# Stepwise edits to a minibinder against a DUF5655 protein

The target was a bacterial DUF5655 domain-containing protein.

Target sequence: MRSIVEYLERVQILIKELSRVEIERYEEQVLSEERGNLRIRLRFFDNSLLEISEAIHIMKETFTWLSYRYHYQNPDGSIIFRYDNTPHHPDVDTYPDHKHVGESVINAARPGIEKVLSEVKEHIKSKG

Starting binder sequence: RRYTLRIYEFWGYDDDGREYIRYQIDVRDDERGRVRPFTVIFPASTSDALIRRTLDRFRRQFAA

A model of the two together, with the target as the first chain:
Amino acid sequence: MRSIVEYLERVQILIKELSRVEIERYEEQVLSEERGNLRIRLRFFDNSLLEISEAIHIMKETFTWLSYRYHYQNPDGSIIFRYDNTPHHPDVDTYPDHKHVGESVINAARPGIEKVLSEVKEHIKSKG
Amino acid sequence: RRYTLRIYEFWGYDDDGREYIRYQIDVRDDERGRVRPFTVIFPASTSDALIRRTLDRFRRQFAA
């Protein structure tokens, strides 16, 4: 059986293993064994910024992300990409899930924290 | 790698008037000297067992 504590442990390991990153914020709210919220802010060595927010509910071993936001930006604050499920874009096929790339909105399912971290690392490598 | 870990406990009320317990977990990386502050918040009614399991994650991760 999976619990919020087990999920948060996996996230904690992913974040601990990052190199050349400053953890500007790491906040958990543990509401019960089945409910939790997570807020993380990471500053990478190129001064780009990743913000991670999740609200999670586990029902009968099934995880539901009630809300999530994975927002990645340049040092000047301009967006590179963002994934979220705020229901503002009913025209995408993945509604309410979607991705912002610059000012555009496209179809995207929730990637999860591990894939978002990989996408950030690939973006940083492509600039070098 | 060696870490120094300190845990502080604070009590407060959220915007809805519900009482919570906030733990501030300061992790010093002895090699680098940086402090990484982690925050964990529980409703005040949270069981001791859940609190202990949650805080023990940090103790395990940074106990080397």

All structures and binding outcomes described here were computed, and none has been measured.

## Step 1: R34K, F38Y and T39I

For R34K, F38Y and T39I, the predicted outcome was a gain of affinity. All three sat in the binder's third strand, which paired with a target strand. K34 gave up arginine's salt bridge to target E22, while Y38 still rested against target Y26. I39 kept the backbone hydrogen bonds to target Y26 and E28 and the contact with E27. These contacts did not explain the gain, and no edit could be credited alone. The variant became the current lead.

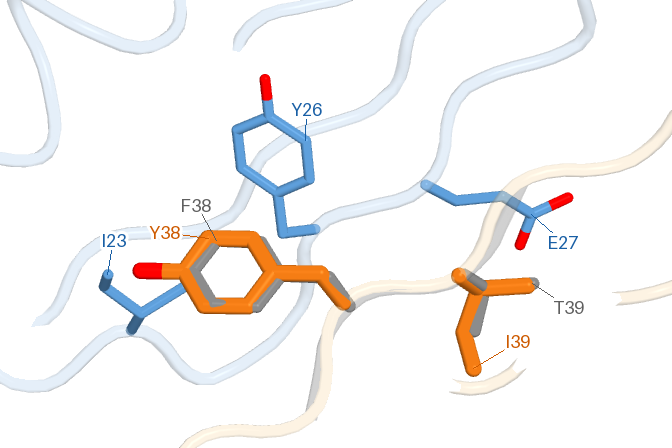
T39I and F38Y, with old side chains in gray, new ones in orange and target I23, Y26 and E27 in blue. Each close-up shows one of several predicted models, with close polar atoms joined by dashes; the discussion ignores those that don't recur across predictions.

## Step 2: P37F, I41N and R57F

P37F, I41N and R57F, within the binding region, were predicted to strongly disfavor binding. In the lead's third strand, P37 only grazed target Y26, while I41 lay against target E27 and Q29. R57, on the binder's helix, contacted target V5, L8 and E9, hydrogen-bonded to Q12 and formed a salt bridge with E28. The variant could not be placed reliably. Losing arginine's polar bonds was one plausible cause.

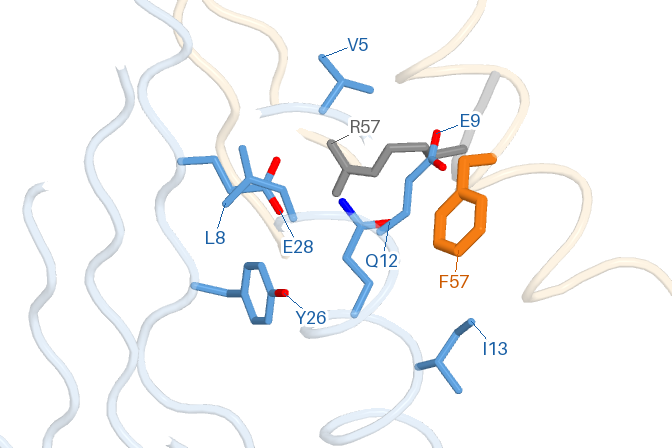
R57F among target V5, L8, E9, Q12 and E28.

## Step 3: R57K, F58N and Q61D

Owing to the helix edits R57K, F58N and Q61D, the complex was predicted to weaken greatly. Binder F58 had leaned on target Q12 and Y26, and binder Q61 on target Q12, I13 and K16. No dependable binding geometry emerged for the variant. Lysine preserved the positive charge at position 57, but that was not enough in combination with two shorter, polar replacements.

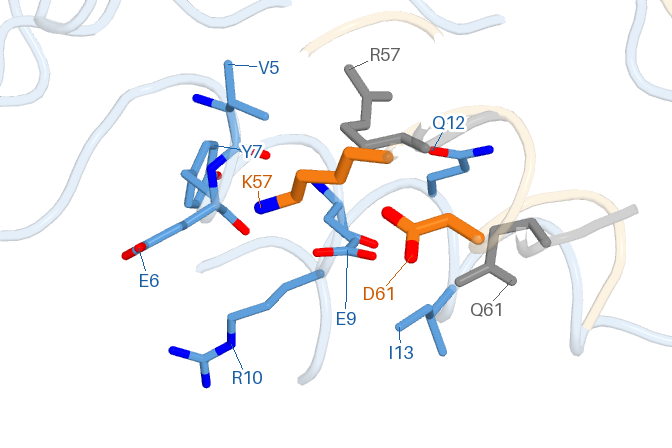
R57K and Q61D, overlaid on the earlier design's pose, near target V5, E9, Q12 and I13.

## Step 4: R53D

For R53D, the predicted outcome was a large loss of affinity. From the binder's helix, R53 had made a salt bridge with target E33 and a hydrogen bond to target S3. Aspartate made neither and merely brushed target V5, which also lost its contact with binder R57. A long, positive side chain appeared to suit this acidic spot far better than a short, negative one.

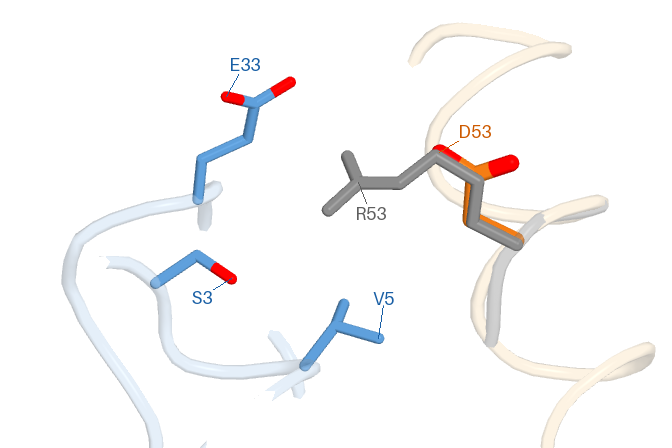
R53D beside target S3, V5 and E33.

## Step 5: Y38F, I39T and F58W

Y38F, I39T and F58W were predicted to disfavor binding to the target. The two strand reversions kept their contacts, with F38 also reaching target I23. On the helix, W58 added target E28 to the existing contacts with Q12 and Y26. Elsewhere, binder Y3 left target K16 and binder R57 left target V5. Tryptophan may have crowded its neighbor R57, but its effect could not be separated from that of the reversions.

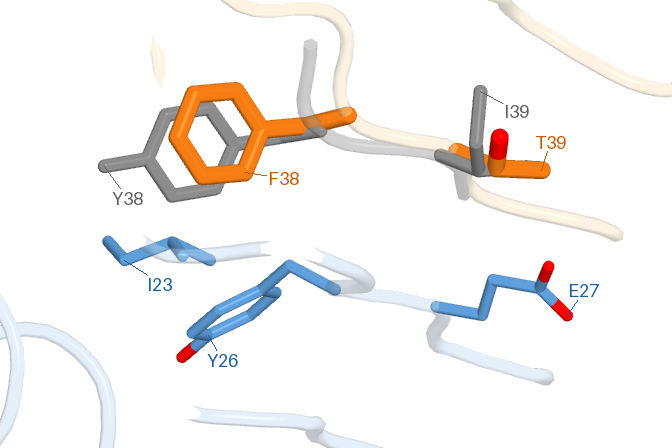
I39T and Y38F with target I23, Y26 and E27.

## Step 6: P37T

Owing to P37T, the modeled complex strengthened. Both proline and threonine made only glancing contact with target Y26, so direct contacts did not account for the gain. Proline lacks a backbone NH and fits poorly within a strand, whereas threonine favors strands, so the edit may have steadied the binder's third strand. It was carried forward in the current lead alongside R34K, F38Y and T39I.

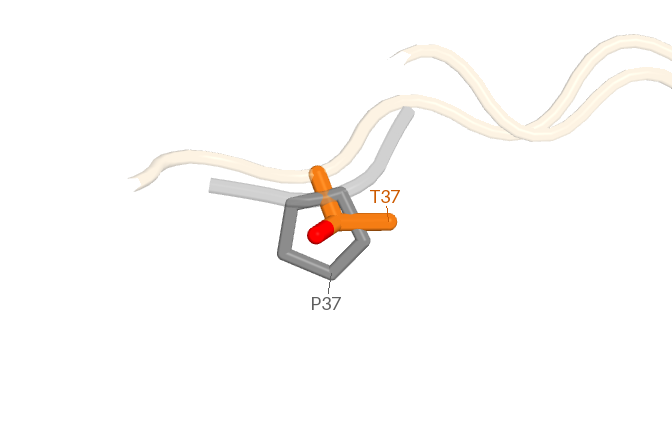
P37T, with no target residue close enough to be drawn.

## Step 7: R36Y, L50E and F62W

For R36Y, L50E and F62W, the prediction was a large loss of affinity. Strand residue R36 had hydrogen-bonded to the backbone of target V21 and rested on I23. On the helix, L50 had covered target V30 and S32, and F62 had met target K16. The variant's placement was too uncertain to assign contacts. A carboxylate beside the nonpolar V30 was a possible liability, although any of the edits could have contributed.

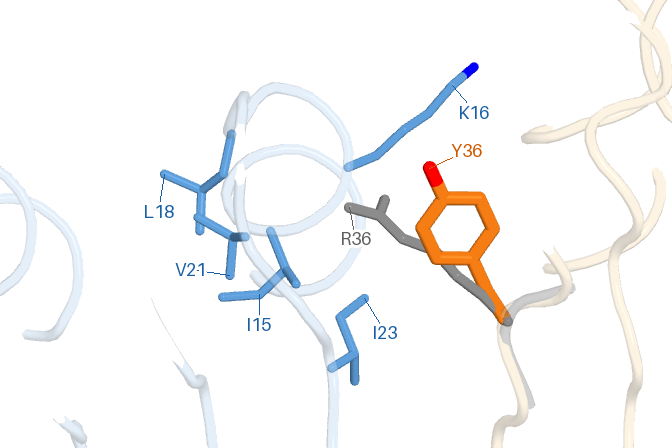
R36Y near target I15, K16, L18, V21 and I23.

## Step 8: Y38L, R57N and R60H

Within the binding region, Y38L, R57N and R60H were predicted to disfavor binding heavily. L38 kept target Y26 but lost I23. N57 touched only target E9, giving up the rest of arginine's network, including the bonds to Q12 and E28. Further along the helix, H60 lost the salt bridge to target E9 and found no stable partner. The shorter side chains probably could not span the gap, and new contacts from binder F58 and Q61 did not compensate.

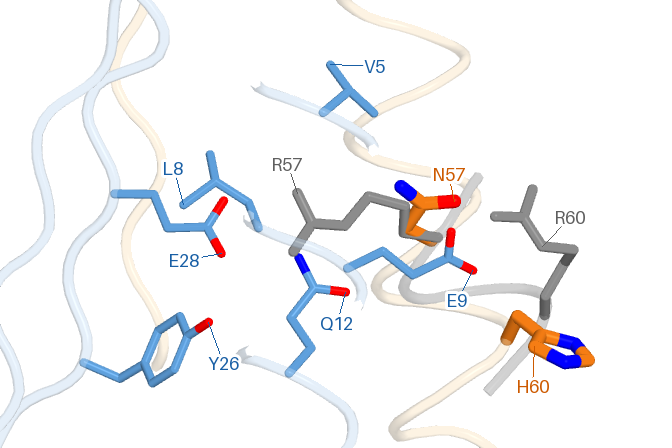
R57N and R60H facing target V5, L8, E9, Q12 and E28.

## Step 9: F62R

Owing to F62R, the complex was expected to weaken. Phenylalanine, near the end of the binder's helix, had lain against target K16. Arginine instead formed a salt bridge with target E9 and touched I13, while binder Y3, R36 and Q61 lost contacts with target K16, V21 and I13, respectively. An aromatic ring likely suited the hydrocarbon stem of K16 better than another positive charge did.

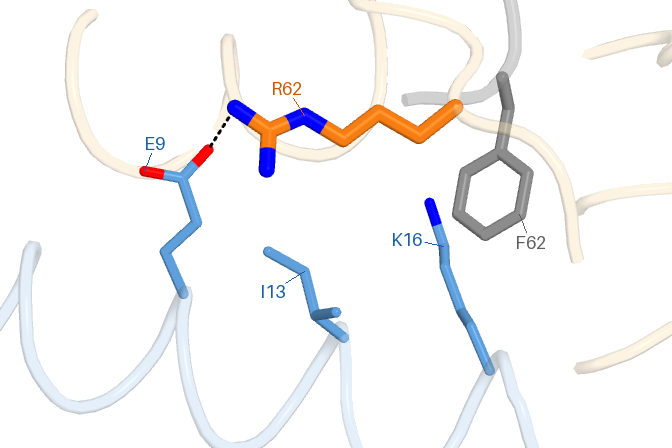
F62R with target E9, I13 and K16, the old binder superimposed on the new pose.

## Step 10: F62Y

For F62Y, the predicted outcome was essentially no change in affinity, and the lead kept F62. Tyrosine preserved the contact with target K16, consistent with a preference for a ring there. Binder R36 moved its hydrogen bond from the backbone of target V21 to that of K16. Binder Y3 lost target K16 and binder Y38 lost target I23, which suggested that neither contact was decisive.

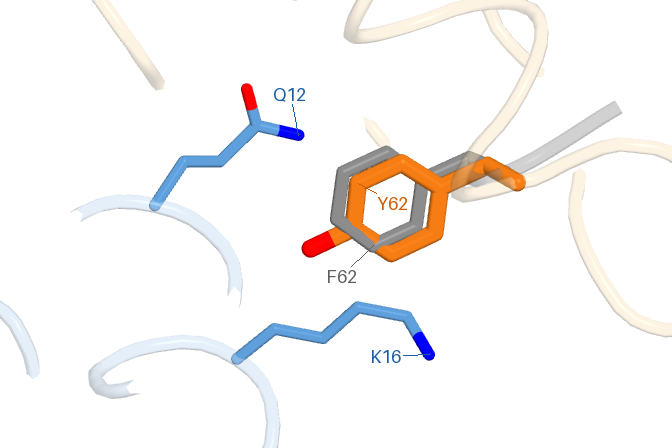
F62Y next to target Q12 and K16.

## Step 11: V35I

V35I was predicted to have a neutral influence on binding. Although position 35 belonged to the binder's third strand, neither residue engaged the target consistently. Both are branched, nonpolar and comfortable in strands, so the exchange probably altered little. It was not carried forward.

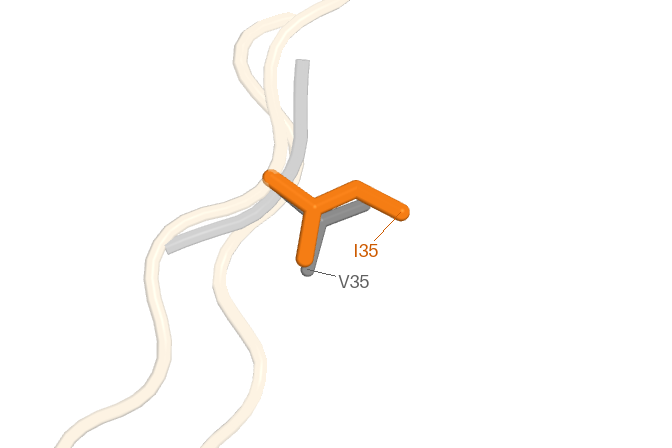
V35I, with no target residue near enough to appear.

## Step 12: L50Y

Owing to L50Y, the computed complex weakened. Tyrosine retained leucine's contacts with target V30 and S32, reached V5 and E33, and hydrogen-bonded to the S32 backbone. However, binder R57 no longer packed against target Q12, nor binder Y3 against target K16. The larger ring may have shifted the binder's helix, at a cost exceeding the value of its added contacts.

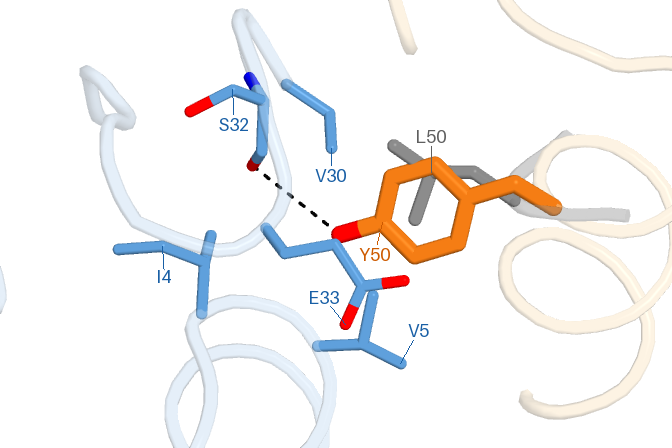
L50Y among target I4, V5, V30, S32 and E33.

## Step 13: Y38N, V40I and L50I

For Y38N, V40I and L50I, the predicted outcome was a steep loss of affinity. In the lead, Y38 had lain across target I23 and Y26, its strand neighbor V40 against target E28, and L50 against target V30 and S32. The variant gave no trustworthy arrangement. Removal of the aromatic ring or a poor fit of either isoleucine could have been responsible.

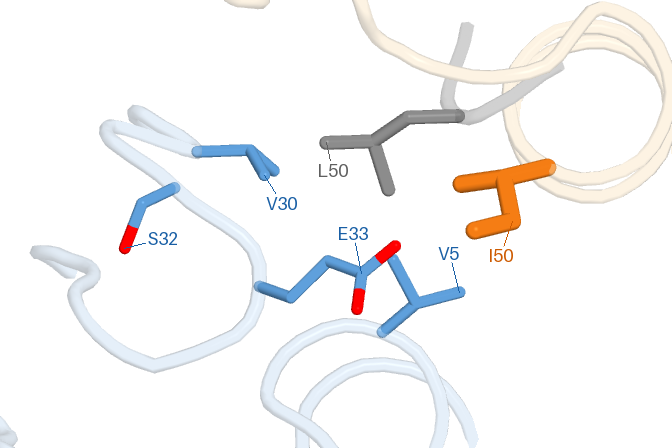
L50I near target V5, V30, S32 and E33.

## Step 14: R57W

R57W, within the binder's helix, was predicted to strongly disfavor binding. The variant could not be positioned with confidence, and here the effect belonged to a single edit. Arginine had run along target V5, L8, E9 and Q12 while bonding to Q12 and E28. Tryptophan, rigid and uncharged, presumably could neither follow that path nor replace the salt bridge.

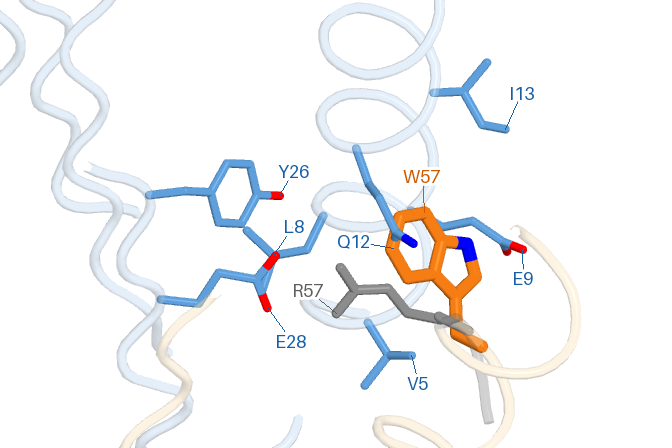
R57W, overlaid on the earlier design's pose, with target V5, L8, E9, Q12 and E28.

## Step 15: F42Y

Owing to F42Y, the complex was predicted to weaken sharply. Both rings rested on target V30 from the third strand. Binder R36 gained hydrogen bonds to the backbone of target K16 and L18, while binder R57 lost its packing against target Q12. These changes did not readily explain so large an effect. One possibility was that the added hydroxyl fitted poorly in a tight, nonpolar site.

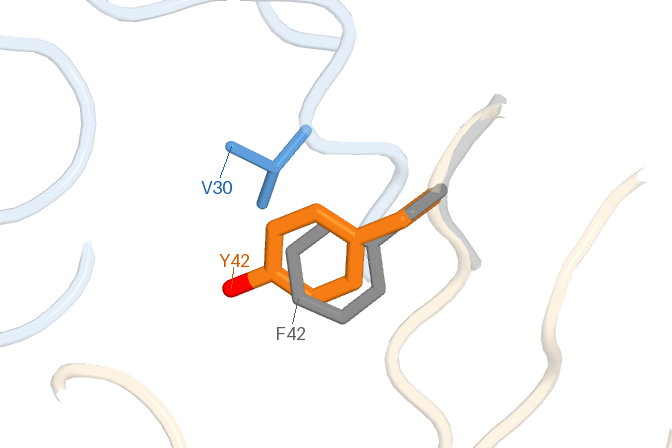
F42Y beside target V30.

## Step 16: I39E

For I39E, predicted affinity stayed about the same, and the lead kept I39. Glutamate preserved the backbone hydrogen bonds to target Y26 and E28, but placed a like charge near target E27, where isoleucine had packed. This tolerance suggested that position 39 contributed mainly through its backbone.

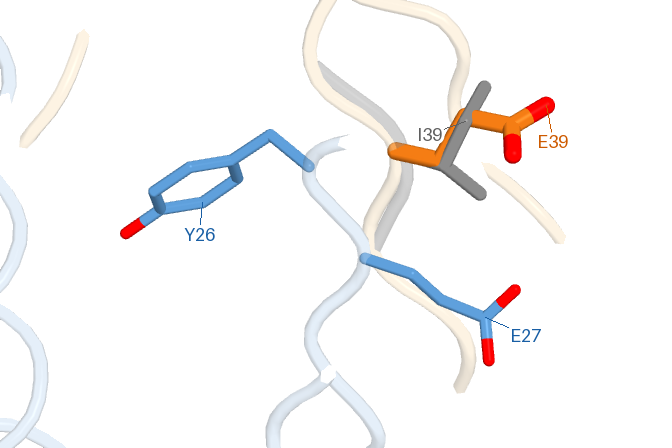
I39E alongside target Y26 and E27.

## Step 17: I41Y, L50W and Q61Y

I41Y, L50W and Q61Y were predicted to disfavor binding greatly. Y41 kept the backbone pairing with target E28 and V30 and the contact with Q29, but lost E27. W50 stayed on target V30 and exchanged S32 for V5 and E33. Y61 left target Q12, lay against I13 and K16, and hydrogen-bonded to E17 instead of the K16 backbone. As with L50Y, binder T54 met target V5 and binder R57 lost its packing on target Q12. Bulk at position 50 may again have moved the helix, though the edits were not separated.

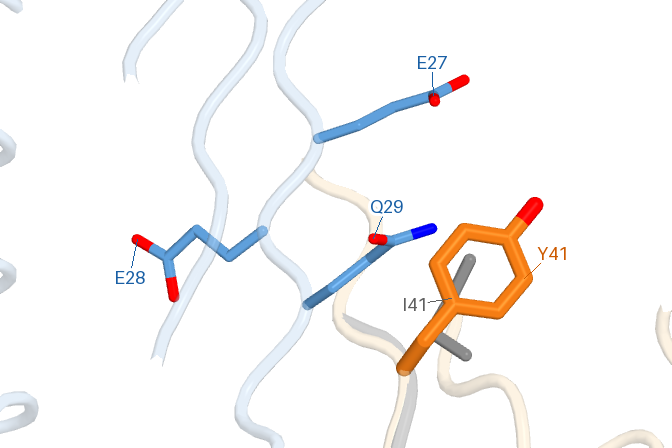
I41Y with target E27, E28 and Q29.

## The design carrying R34K, P37T, F38Y and T39I

The lead from step 6 was the best design overall, with a confidently modeled interface and better predicted binding than the start.

Final binder sequence: RRYTLRIYEFWGYDDDGREYIRYQIDVRDDERGKVRTYIVIFPASTSDALIRRTLDRFRRQFAA

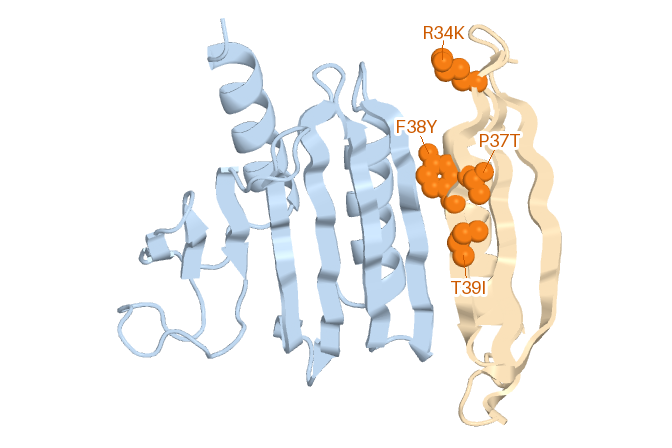
The whole final complex, with the target in pale blue, the binder in pale orange and side chains differing from the start as orange spheres.

The predictions favored a binder that paired a strand with target Y26, E28 and V30 through the backbone of positions 39 and 41. Position 39 accepted isoleucine or glutamate, and threonine was preferred to proline at 37. Phenylalanine at 42 and leucine at 50 provided nonpolar cover for target V30. Binder R36, Y38 and I41 also lined the interface, although they were only ever changed alongside other residues.

On the binder's helix, the predictions favored long, positive side chains facing the target's acidic residues: R53 toward target E33, R57 toward target E28 and Q12 and, less certainly, R60 toward target E9. Position 62 was best served by phenylalanine or tyrosine against target K16. The edits to avoid were replacement of R57, charge reversal at 53, tyrosine at 42, a bulky ring at 50 and arginine at 62, even where these created new contacts.